Designing a minibinder for a pentapeptide repeat protein

The target is a bacterial pentapeptide repeat-containing protein. Its binding site spans short strands and neighbouring loops, with a mix of acidic, polar and aromatic side chains.

Target sequence: MPYFSDQTFQTLNAADFQIGEYDSCSFVSCNFSNINFHGASFENCSFKDCDLSNAKVSGVSFQQVKFERCKILGVHFNSANPFLLEFNFQNCQLDYCNFFNLQLKKSIFQNCRLLEVDFSQTDLSGVSFVGSDLSGTVFDRTNLEKADFREAIHYRLDPETNKIKGAKFDLEGLPGLLGKWGIKIG

The starting design is a helical minibinder of 87 residues: GYDELLEGVEDEEAKARLIELLEKYKKTPMIEYKNQIIKIIQGLDIEDEDELTALGRRIMKRLREYKRELVRRGIIYDPGDIDRLLR

Backbone model:
Amino acid sequence: MPYFSDQTFQTLNAADFQIGEYDSCSFVSCNFSNINFHGASFENCSFKDCDLSNAKVSGVSFQQVKFERCKILGVHFNSANPFLLEFNFQNCQLDYCNFFNLQLKKSIFQNCRLLEVDFSQTDLSGVSFVGSDLSGTVFDRTNLEKADFREAIHYRLDPETNKIKGAKFDLEGLPGLLGKWGIKIG
Amino acid sequence: GYDELLEGVEDEEAKARLIELLEKYKKTPMIEYKNQIIKIIQGLDIEDEDELTALGRRIMKRLREYKRELVRRGIIYDPGDIDRLLR
Repeated sequence: MPYFSDQTFQTLNAADFQIGEYDSCSFVSCNFSNINFHGASFENCSFKDCDLSNAKVSGVSFQQVKFERCKILGVHFNSANPFLLEFNFQNCQLDYCNFFNLQLKKSIFQNCRLLEVDFSQTDLSGVSFVGSDLSGTVFDRTNLEKADFREAIHYRLDPETNKIKGAKFDLEGLPGLLGKWGIKIG
Repeated sequence: GYDELLEGVEDEEAKARLIELLEKYKKTPMIEYKNQIIKIIQGLDIEDEDELTALGRRIMKRLREYKRELVRRGIIYDPGDIDRLLR
């Protein structure tokens, strides 16, 4: 199994990527759309300006991994290796991703687009969604205790089926908690 | 020592197994040893989830340090570091 440390990889395509263990590596402006990452391990790595749309991540290890300005459409993160699974997404497009039933405490989804994402049964306690667009995203039996929704928009969630104790909301976003009752505001 | 690294591990049998695997990995960084270490960590009865996460991160960092040291000394090959090995 190849091992890479402290390397910066620029402008790779999926065909250039070598399955291996990546320790403290950076991927910049890489096109990994439709790549199969099976067997890869990423620890203390970053992806910047990359396209990972429709990447297959079954069994992939993501430990202390940061994504900045990445396009990451339709990735089934729920199939990744759950051990020390940790995400930091900044300014990313994450439409149609699946995070079902994961342990993602204190993860960061800052200034992200999260169209129709599945967070059902996910532990997101302490999560940050600051500045993110959550249109169509599903929260069902989700732990959102102490989650930060300030500056987030278009979220809809049922306070009775989700844990929201200590979560932070802007006043303007509170109607998103009331949708099940069919009220009219304004 | 391992006392600081494994702080919080009260199961003496698990601690002994972790030490054995850490020594094996340090000498020969096989993925099988790493996987067994992970399995032991996941089975520990530590009530504080933040403490369990911190332990896991400490151990994984130590495994990376072992592998990086072997690469640095030229004992194992790192394809991304080929220029250093060819000097």

All structures and binding effects described here are predicted by computation, not measured in a laboratory. Each trial applies several substitutions to the baseline, the best design so far, so its outcome belongs to the whole group. Target residues are labelled as such, and all others are the binder's.

1. I38Y+R57Y+R64Y+K67G. In the starting design, I38 rests on target F83, while R57, R64 and K67 form salt bridges with the target's acidic E86, D23, E43 and E21. The variant ranks far worse. No reliable bound structure emerges, plausibly because so much positive charge is withdrawn from an acidic surface.

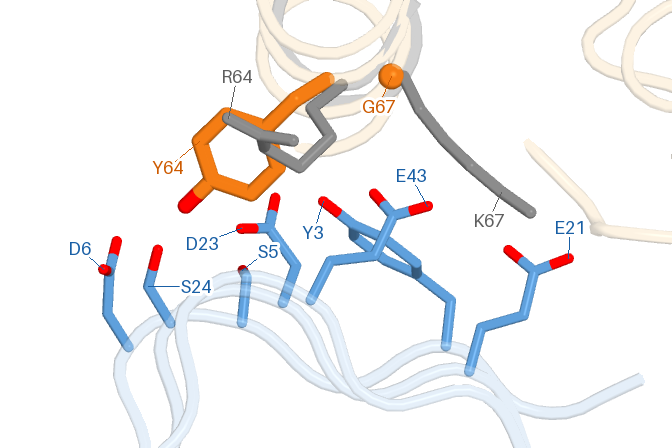
R64Y and K67G overlaid on the baseline pose near target Y3, E21, D23 and E43, with old side chains gray, new ones orange and target residues blue. These views use one predicted model apiece and draw its polar contacts as dashes; the text follows the consensus of the predictions, so the two can differ.

2. K34E+K67E+R68Y+D78E. K34 pairs with target E43, K67 with target E21, and R68 with target D6 and D23, while loop residue D78 hydrogen-bonds to target S5. The result is a large predicted loss. The binder cannot be placed with confidence, and repulsion between the new glutamates and the target's acids is a likely contributor.

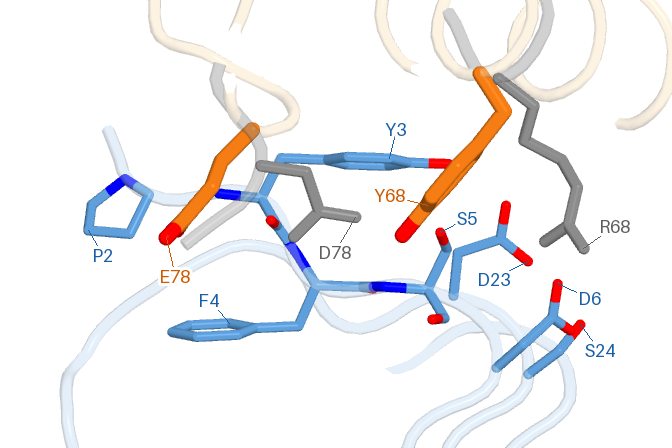
R68Y and D78E overlaid on the baseline pose near target S5, D6 and D23.

3. K34R+Q42L+E49Y+P79W. K34 and E49 form salt bridges with target E43 and K105, respectively, while Q42 lies against target F83 and P79 against target P2. This set is predicted to destabilize the complex greatly. Its binding geometry is uncertain, leaving no contacts to explain why.

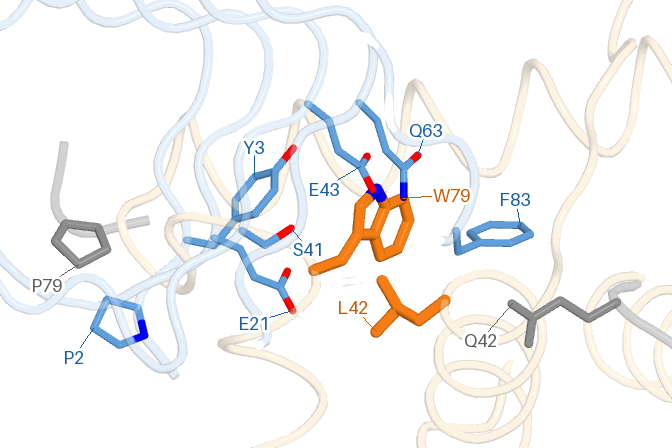
P79W and Q42L overlaid on the baseline pose near target P2, Y3 and F83.

4. I38R+T53S+D78S+P79A. I38 touches target F83, T53 grazes target L84, and D78 and P79 lie along the target's N-terminal stretch. The ranking is essentially unchanged, so the baseline stays. R38 keeps target F83 and hydrogen-bonds to target Q63, and S78 bonds to target Y3, S5 and Q7. A79 makes a backbone hydrogen bond with target Y3, probably using the amide hydrogen that proline lacks. Costs elsewhere may offset these new bonds.

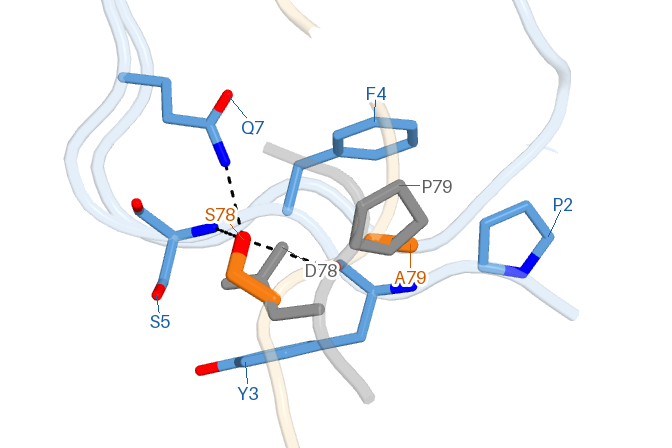
D78S and P79A beside target Y3, F4, S5 and Q7.

5. R57E+K67I+V71A+G80L. On helix 3, R57 pairs with target E86, K67 pairs with target E21, and V71 leans on target Y3. G80 skims target F4 and Q7. The design ranks far worse and has no dependable pose. A glutamate facing target E86 could be repelled, and isoleucine cannot replace the charge of K67.

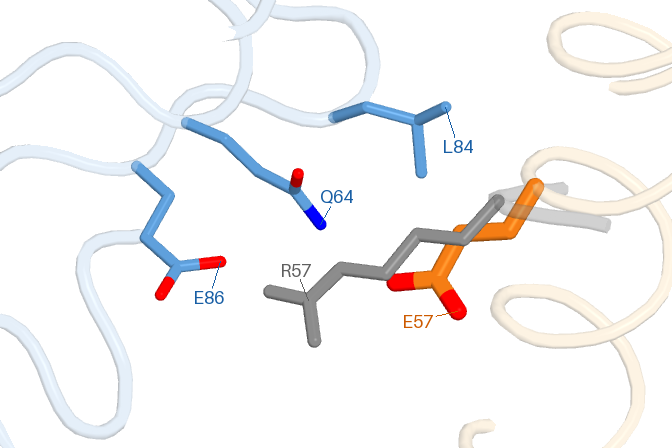
R57E with target Q64, L84 and E86.

6. I31P+R62K+R68K+I82L. I31 brushes target E21, R68 bridges target D6 and D23, and R62 and I82 make no lasting target contact. There is no clear predicted gain or loss, and nothing is carried forward. K68 keeps the salt bridge to target D6, suggesting that lysine's charge is adequate in this setting.

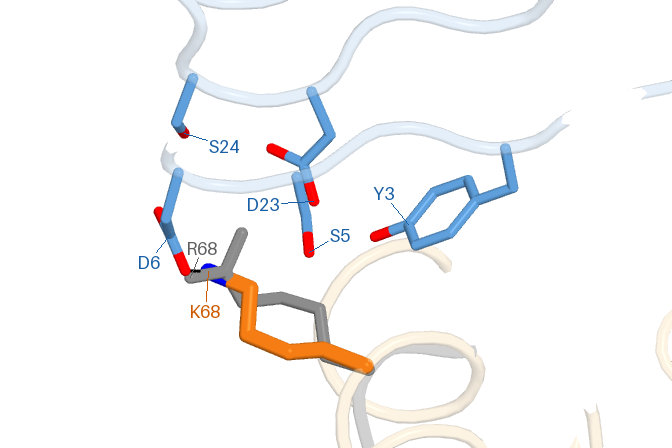
R68K beside target D6, D23 and S24.

7. Q42E+R57M+R64Y+K67W. Q42 sits against target F83, and the basic residues of helix 3 engage target E86, D23, E43 and E21. A large predicted loss follows, with no trustworthy bound arrangement. As in trial 1, removing positive charge opposite the acidic strands is a likely cause.

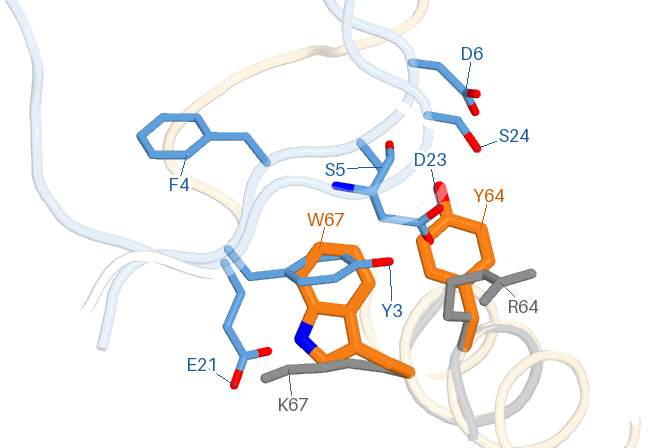
R64Y and K67W overlaid on the baseline pose near target Y3, E21 and D23.

8. E49D+T53I+D78N+P79Q. E49 pairs with target K105, T53 grazes target L84, D78 bonds to target S5, and P79 rests on target P2. The variant ranks far better and becomes the baseline. N78 keeps the bonds to target S5, while Q79 lies against target P2 and F4 and joins target Y3 backbone to backbone. D49 loses its salt bridge, but K34 now also reaches target E21, and D83 bonds to target Q18. A better fit along the target's N-terminal strand may be responsible, although the same backbone bond brings no net gain in trial 4.

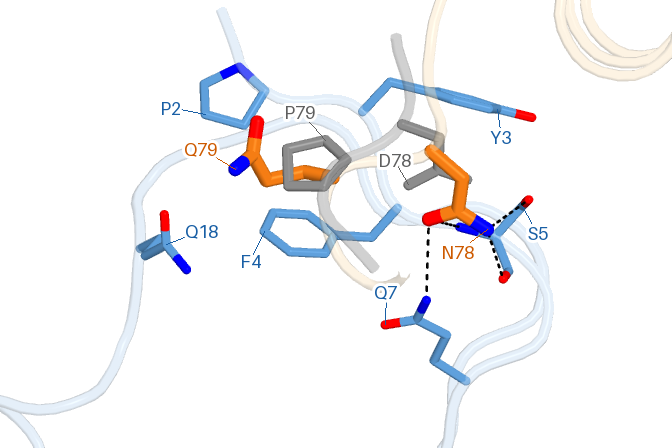
D78N and P79Q alongside target P2, Y3, F4 and S5.

9. K67S+Y77F+Q79M+R84P. K67 contacts target Y3 and E21, Q79 bonds to target Y3, and Y77 and R84 lightly touch target Y3 and Q7, respectively. These substitutions are predicted to destabilize the complex. M79 and F77 preserve the earlier contacts, but S67 loses the salt bridge to target E21. That loss may matter, as may placing a proline in helix 4.

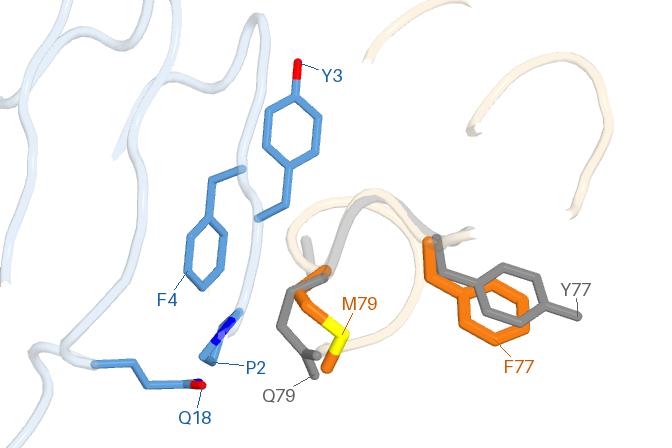
Q79M and Y77F near target P2, Y3 and F4.

10. I38L+I41L+K67L+G80W. Both isoleucines press against target F83, K67 pairs with target E21, and G80 sits just off target Y3, F4 and Q7. The predicted loss is large, and the pose is unresolved. Tryptophan may be too bulky for glycine's place, and the charge at position 67 is again missing.

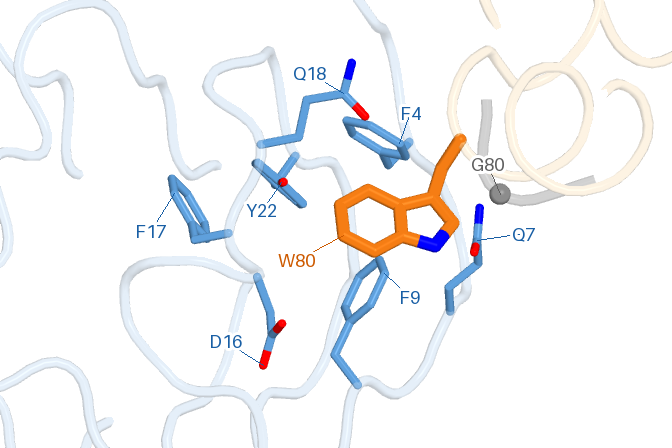
G80W with target F4, Q7, F9 and Q18.

11. R64K+K67H+N78S+Q79Y. R64 and K67 form salt bridges with target E43 and E21, while N78 and Q79 bond to target S5 and Y3. This combination ranks far worse. Y79 retains the backbone bond, but K64 pairs with target D23 instead, H67 loses its salt bridge, and S78 makes only glancing contact. K34, V71 and D83 also lose contacts, suggesting a broad loosening of the interface.

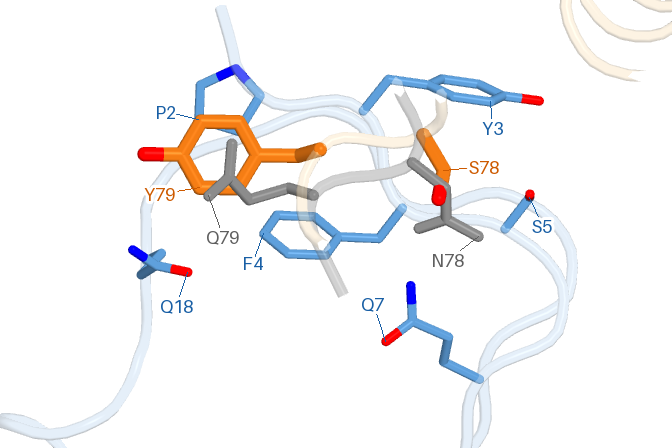
Q79Y and N78S beside target P2, Y3, F4 and S5.

12. I41E+D50Q+R68S+D83V. I41 touches target F83, D50 pairs with target K105 and K106, R68 pairs with target D6 and D23, and D83 bonds to target Q18. The group is predicted to destabilize the complex severely, and no convincing pose results. Removing complementary charges while putting an acid beside a nonpolar ring could account for this.

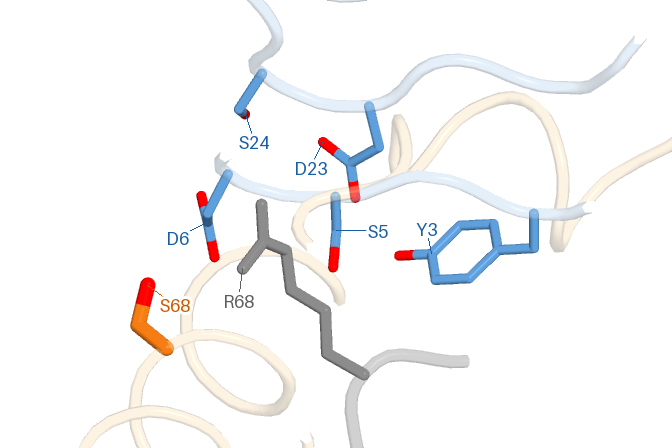
R68S overlaid on the baseline pose near target D6, D23 and S24.

13. M60V+R64Y+Q79W+D83Y. M60 lies on target F83, R64 pairs with target E43, and Q79 and D83 bond to target Y3 and Q18. The outcome is a predicted loss. V60 shifts to target L84, Y64 spreads over target Y3, E21, D23 and E43, W79 keeps the backbone bond, and Y83 reaches target F9 and D16. The added packing apparently cannot compensate for what is lost, including the salt bridges from positions 34 and 64 to target E43.

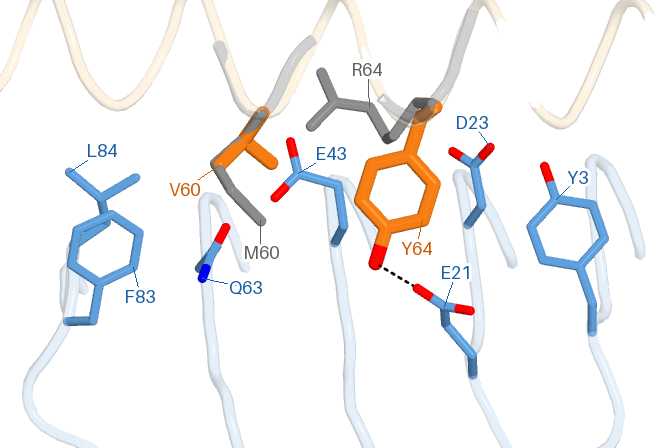
R64Y and M60V with target E21, D23, E43, F83 and L84.

14. P29G+D49E+L52K+I53T. Neither P29, in a loop, nor L52, in helix 3, has a steady target partner. D49 sits near the like-charged target D123, and I53 skims target L84. The design ranks better and becomes the baseline, with positions 49 and 53 back to their starting residues. E49 regains the salt bridge to target K105, though still near target D123, and I31 settles against target E21. Glutamate's longer reach is a plausible reason, but G29 and K52 could help indirectly.

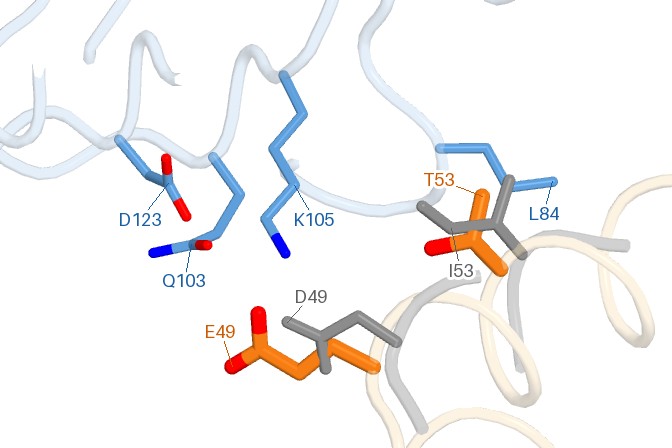
D49E and I53T near target L84, K105 and D123.

15. K34V+G56I+Y77W+R84L. K34 bridges target E21 and E43, G56 grazes target F83 and L84, Y77 brushes target Y3, and R84 bonds to target Q7. The variant ranks far worse, with no reliable placement on the target. Valine cannot form lysine's salt bridges, which may be part of the cause.

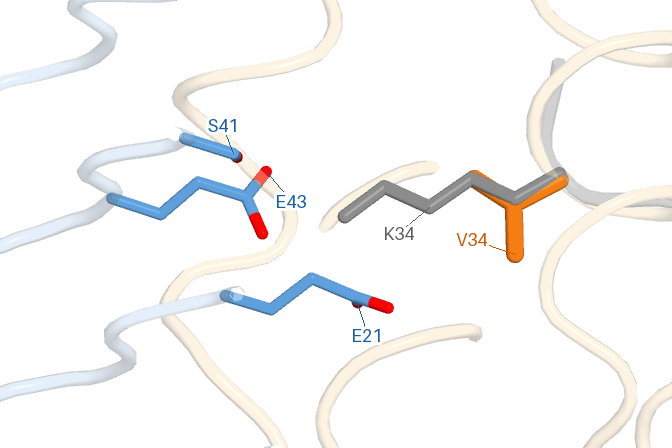
K34V overlaid on the baseline pose near target E21, S41 and E43.

16. Q42W+E49R+V71L+D83Q. Q42 rests on target F83, E49 pairs with target K105, V71 sits against target Y3, and D83 bonds to target Q18. Together they give a predicted loss. W42 covers target P82 and F83 and Q83 keeps its bond, but R49 trades its salt bridge for a hydrogen bond to target Q103, and L71 only skims target Y3. These last changes may outweigh the extra aromatic contact.

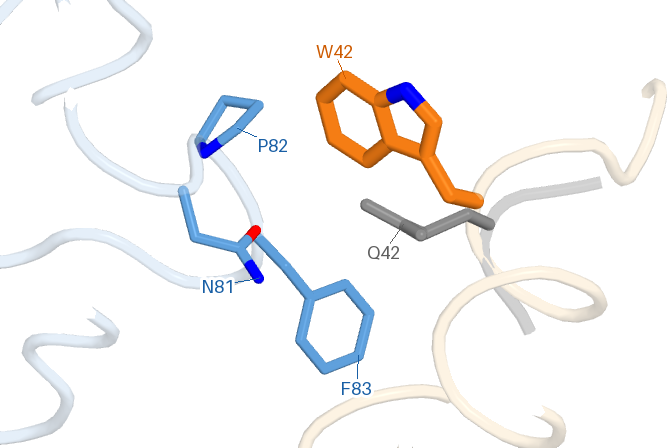
Q42W beside target N81, P82 and F83.

17. I31P+R68K+G80A+D83E. I31 leans on target E21, R68 engages target D6, D23 and S24, G80 lies near target Q7, and D83 bonds to target Q18. The design ranks worse. A80 meets target Q7 and E83 keeps its bond, while P31 and K68 make only faint contact. I31P and R68K are tolerated in trial 6, where lysine still reaches target D6, so their effect may depend on the surrounding sequence.

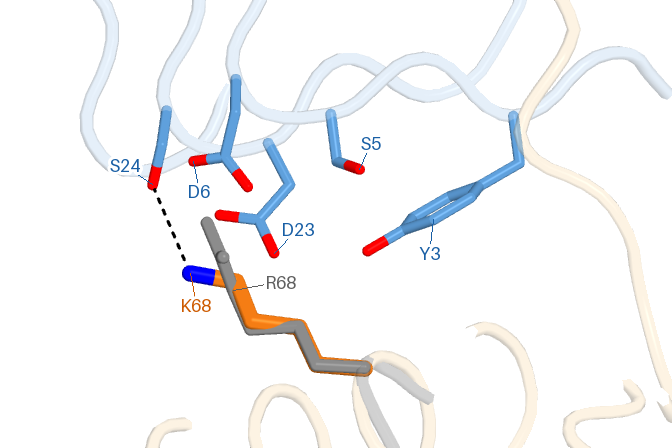
R68K with target Y3, D6, D23 and S24.

18. I31Y+N35Q+G56Q+N78D. I31 touches target E21, N35 has no regular partner, G56 skims target F83 and L84, and N78 bonds to target S5. The ranking holds about level, and the baseline is kept. Y31 adds contact with target M1, Q56 lies against target F83 and L84, and D78 bonds to target S5 and Q7. The contacts do not explain why this broader interface brings no predicted gain.

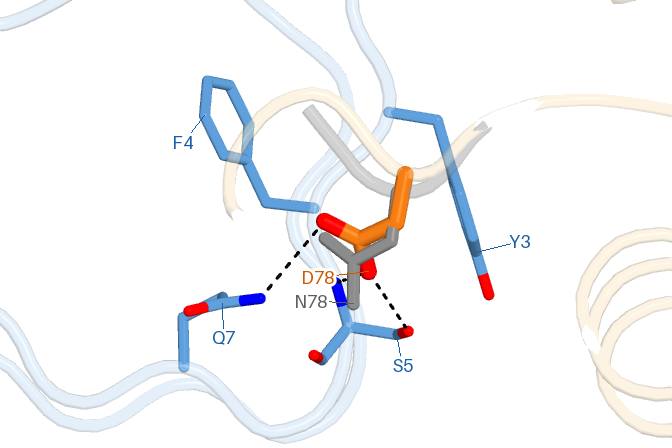
N78D beside target F4, S5 and Q7.

The best design overall comes from trial 14. It ranks far better than the start, has a confidently predicted interface, and differs from the start by P29G+L52K+D78N+P79Q.

Final sequence: GYDELLEGVEDEEAKARLIELLEKYKKTGMIEYKNQIIKIIQGLDIEDEDEKTALGRRIMKRLREYKRELVRRGIIYNQGDIDRLLR

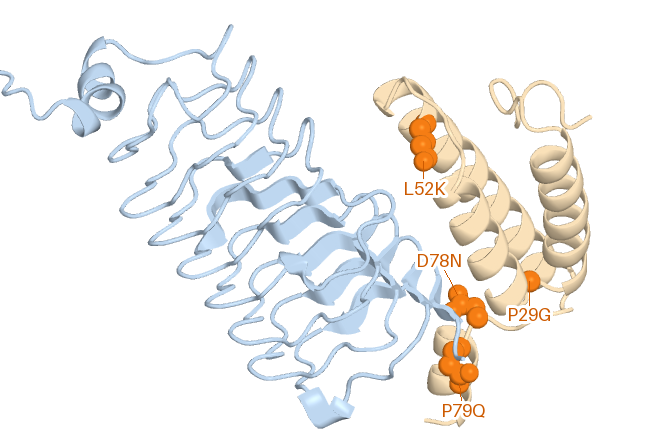
The whole final complex, with the target pale blue, the binder pale orange and side chains that differ from the start as orange spheres.

The predictions favor a binder that presents positive charge to the target's acidic strands: K34 to target E21 and E43, R57 to target E86, R64 to target E43, K67 to target E21, and R68 to target D6 and D23. Every group that replaces K34, R57, R64 or K67 ranks worse, even with K34R or R64K, though no trial isolates one position. At position 49 the preferred charge flips, with glutamate long enough to reach target K105.

Around target F83, the favored design supplies packing from I38, I41, Q42 and M60, while V71 and K67 cover target Y3. Along the target's N-terminal strand, the predictions favor asparagine or aspartate at 78 for bonding to target S5, and a residue at 79 whose backbone can bond to target Y3, with glutamine in the best design. D83 and R84 add hydrogen bonds to target Q18 and Q7.

The predictions argue against acids facing the acidic strands, bulky replacements for G80, and trading salt bridges for aromatic surface. On this target, matched charges and a well-fitted backbone appear to matter more than extra contact.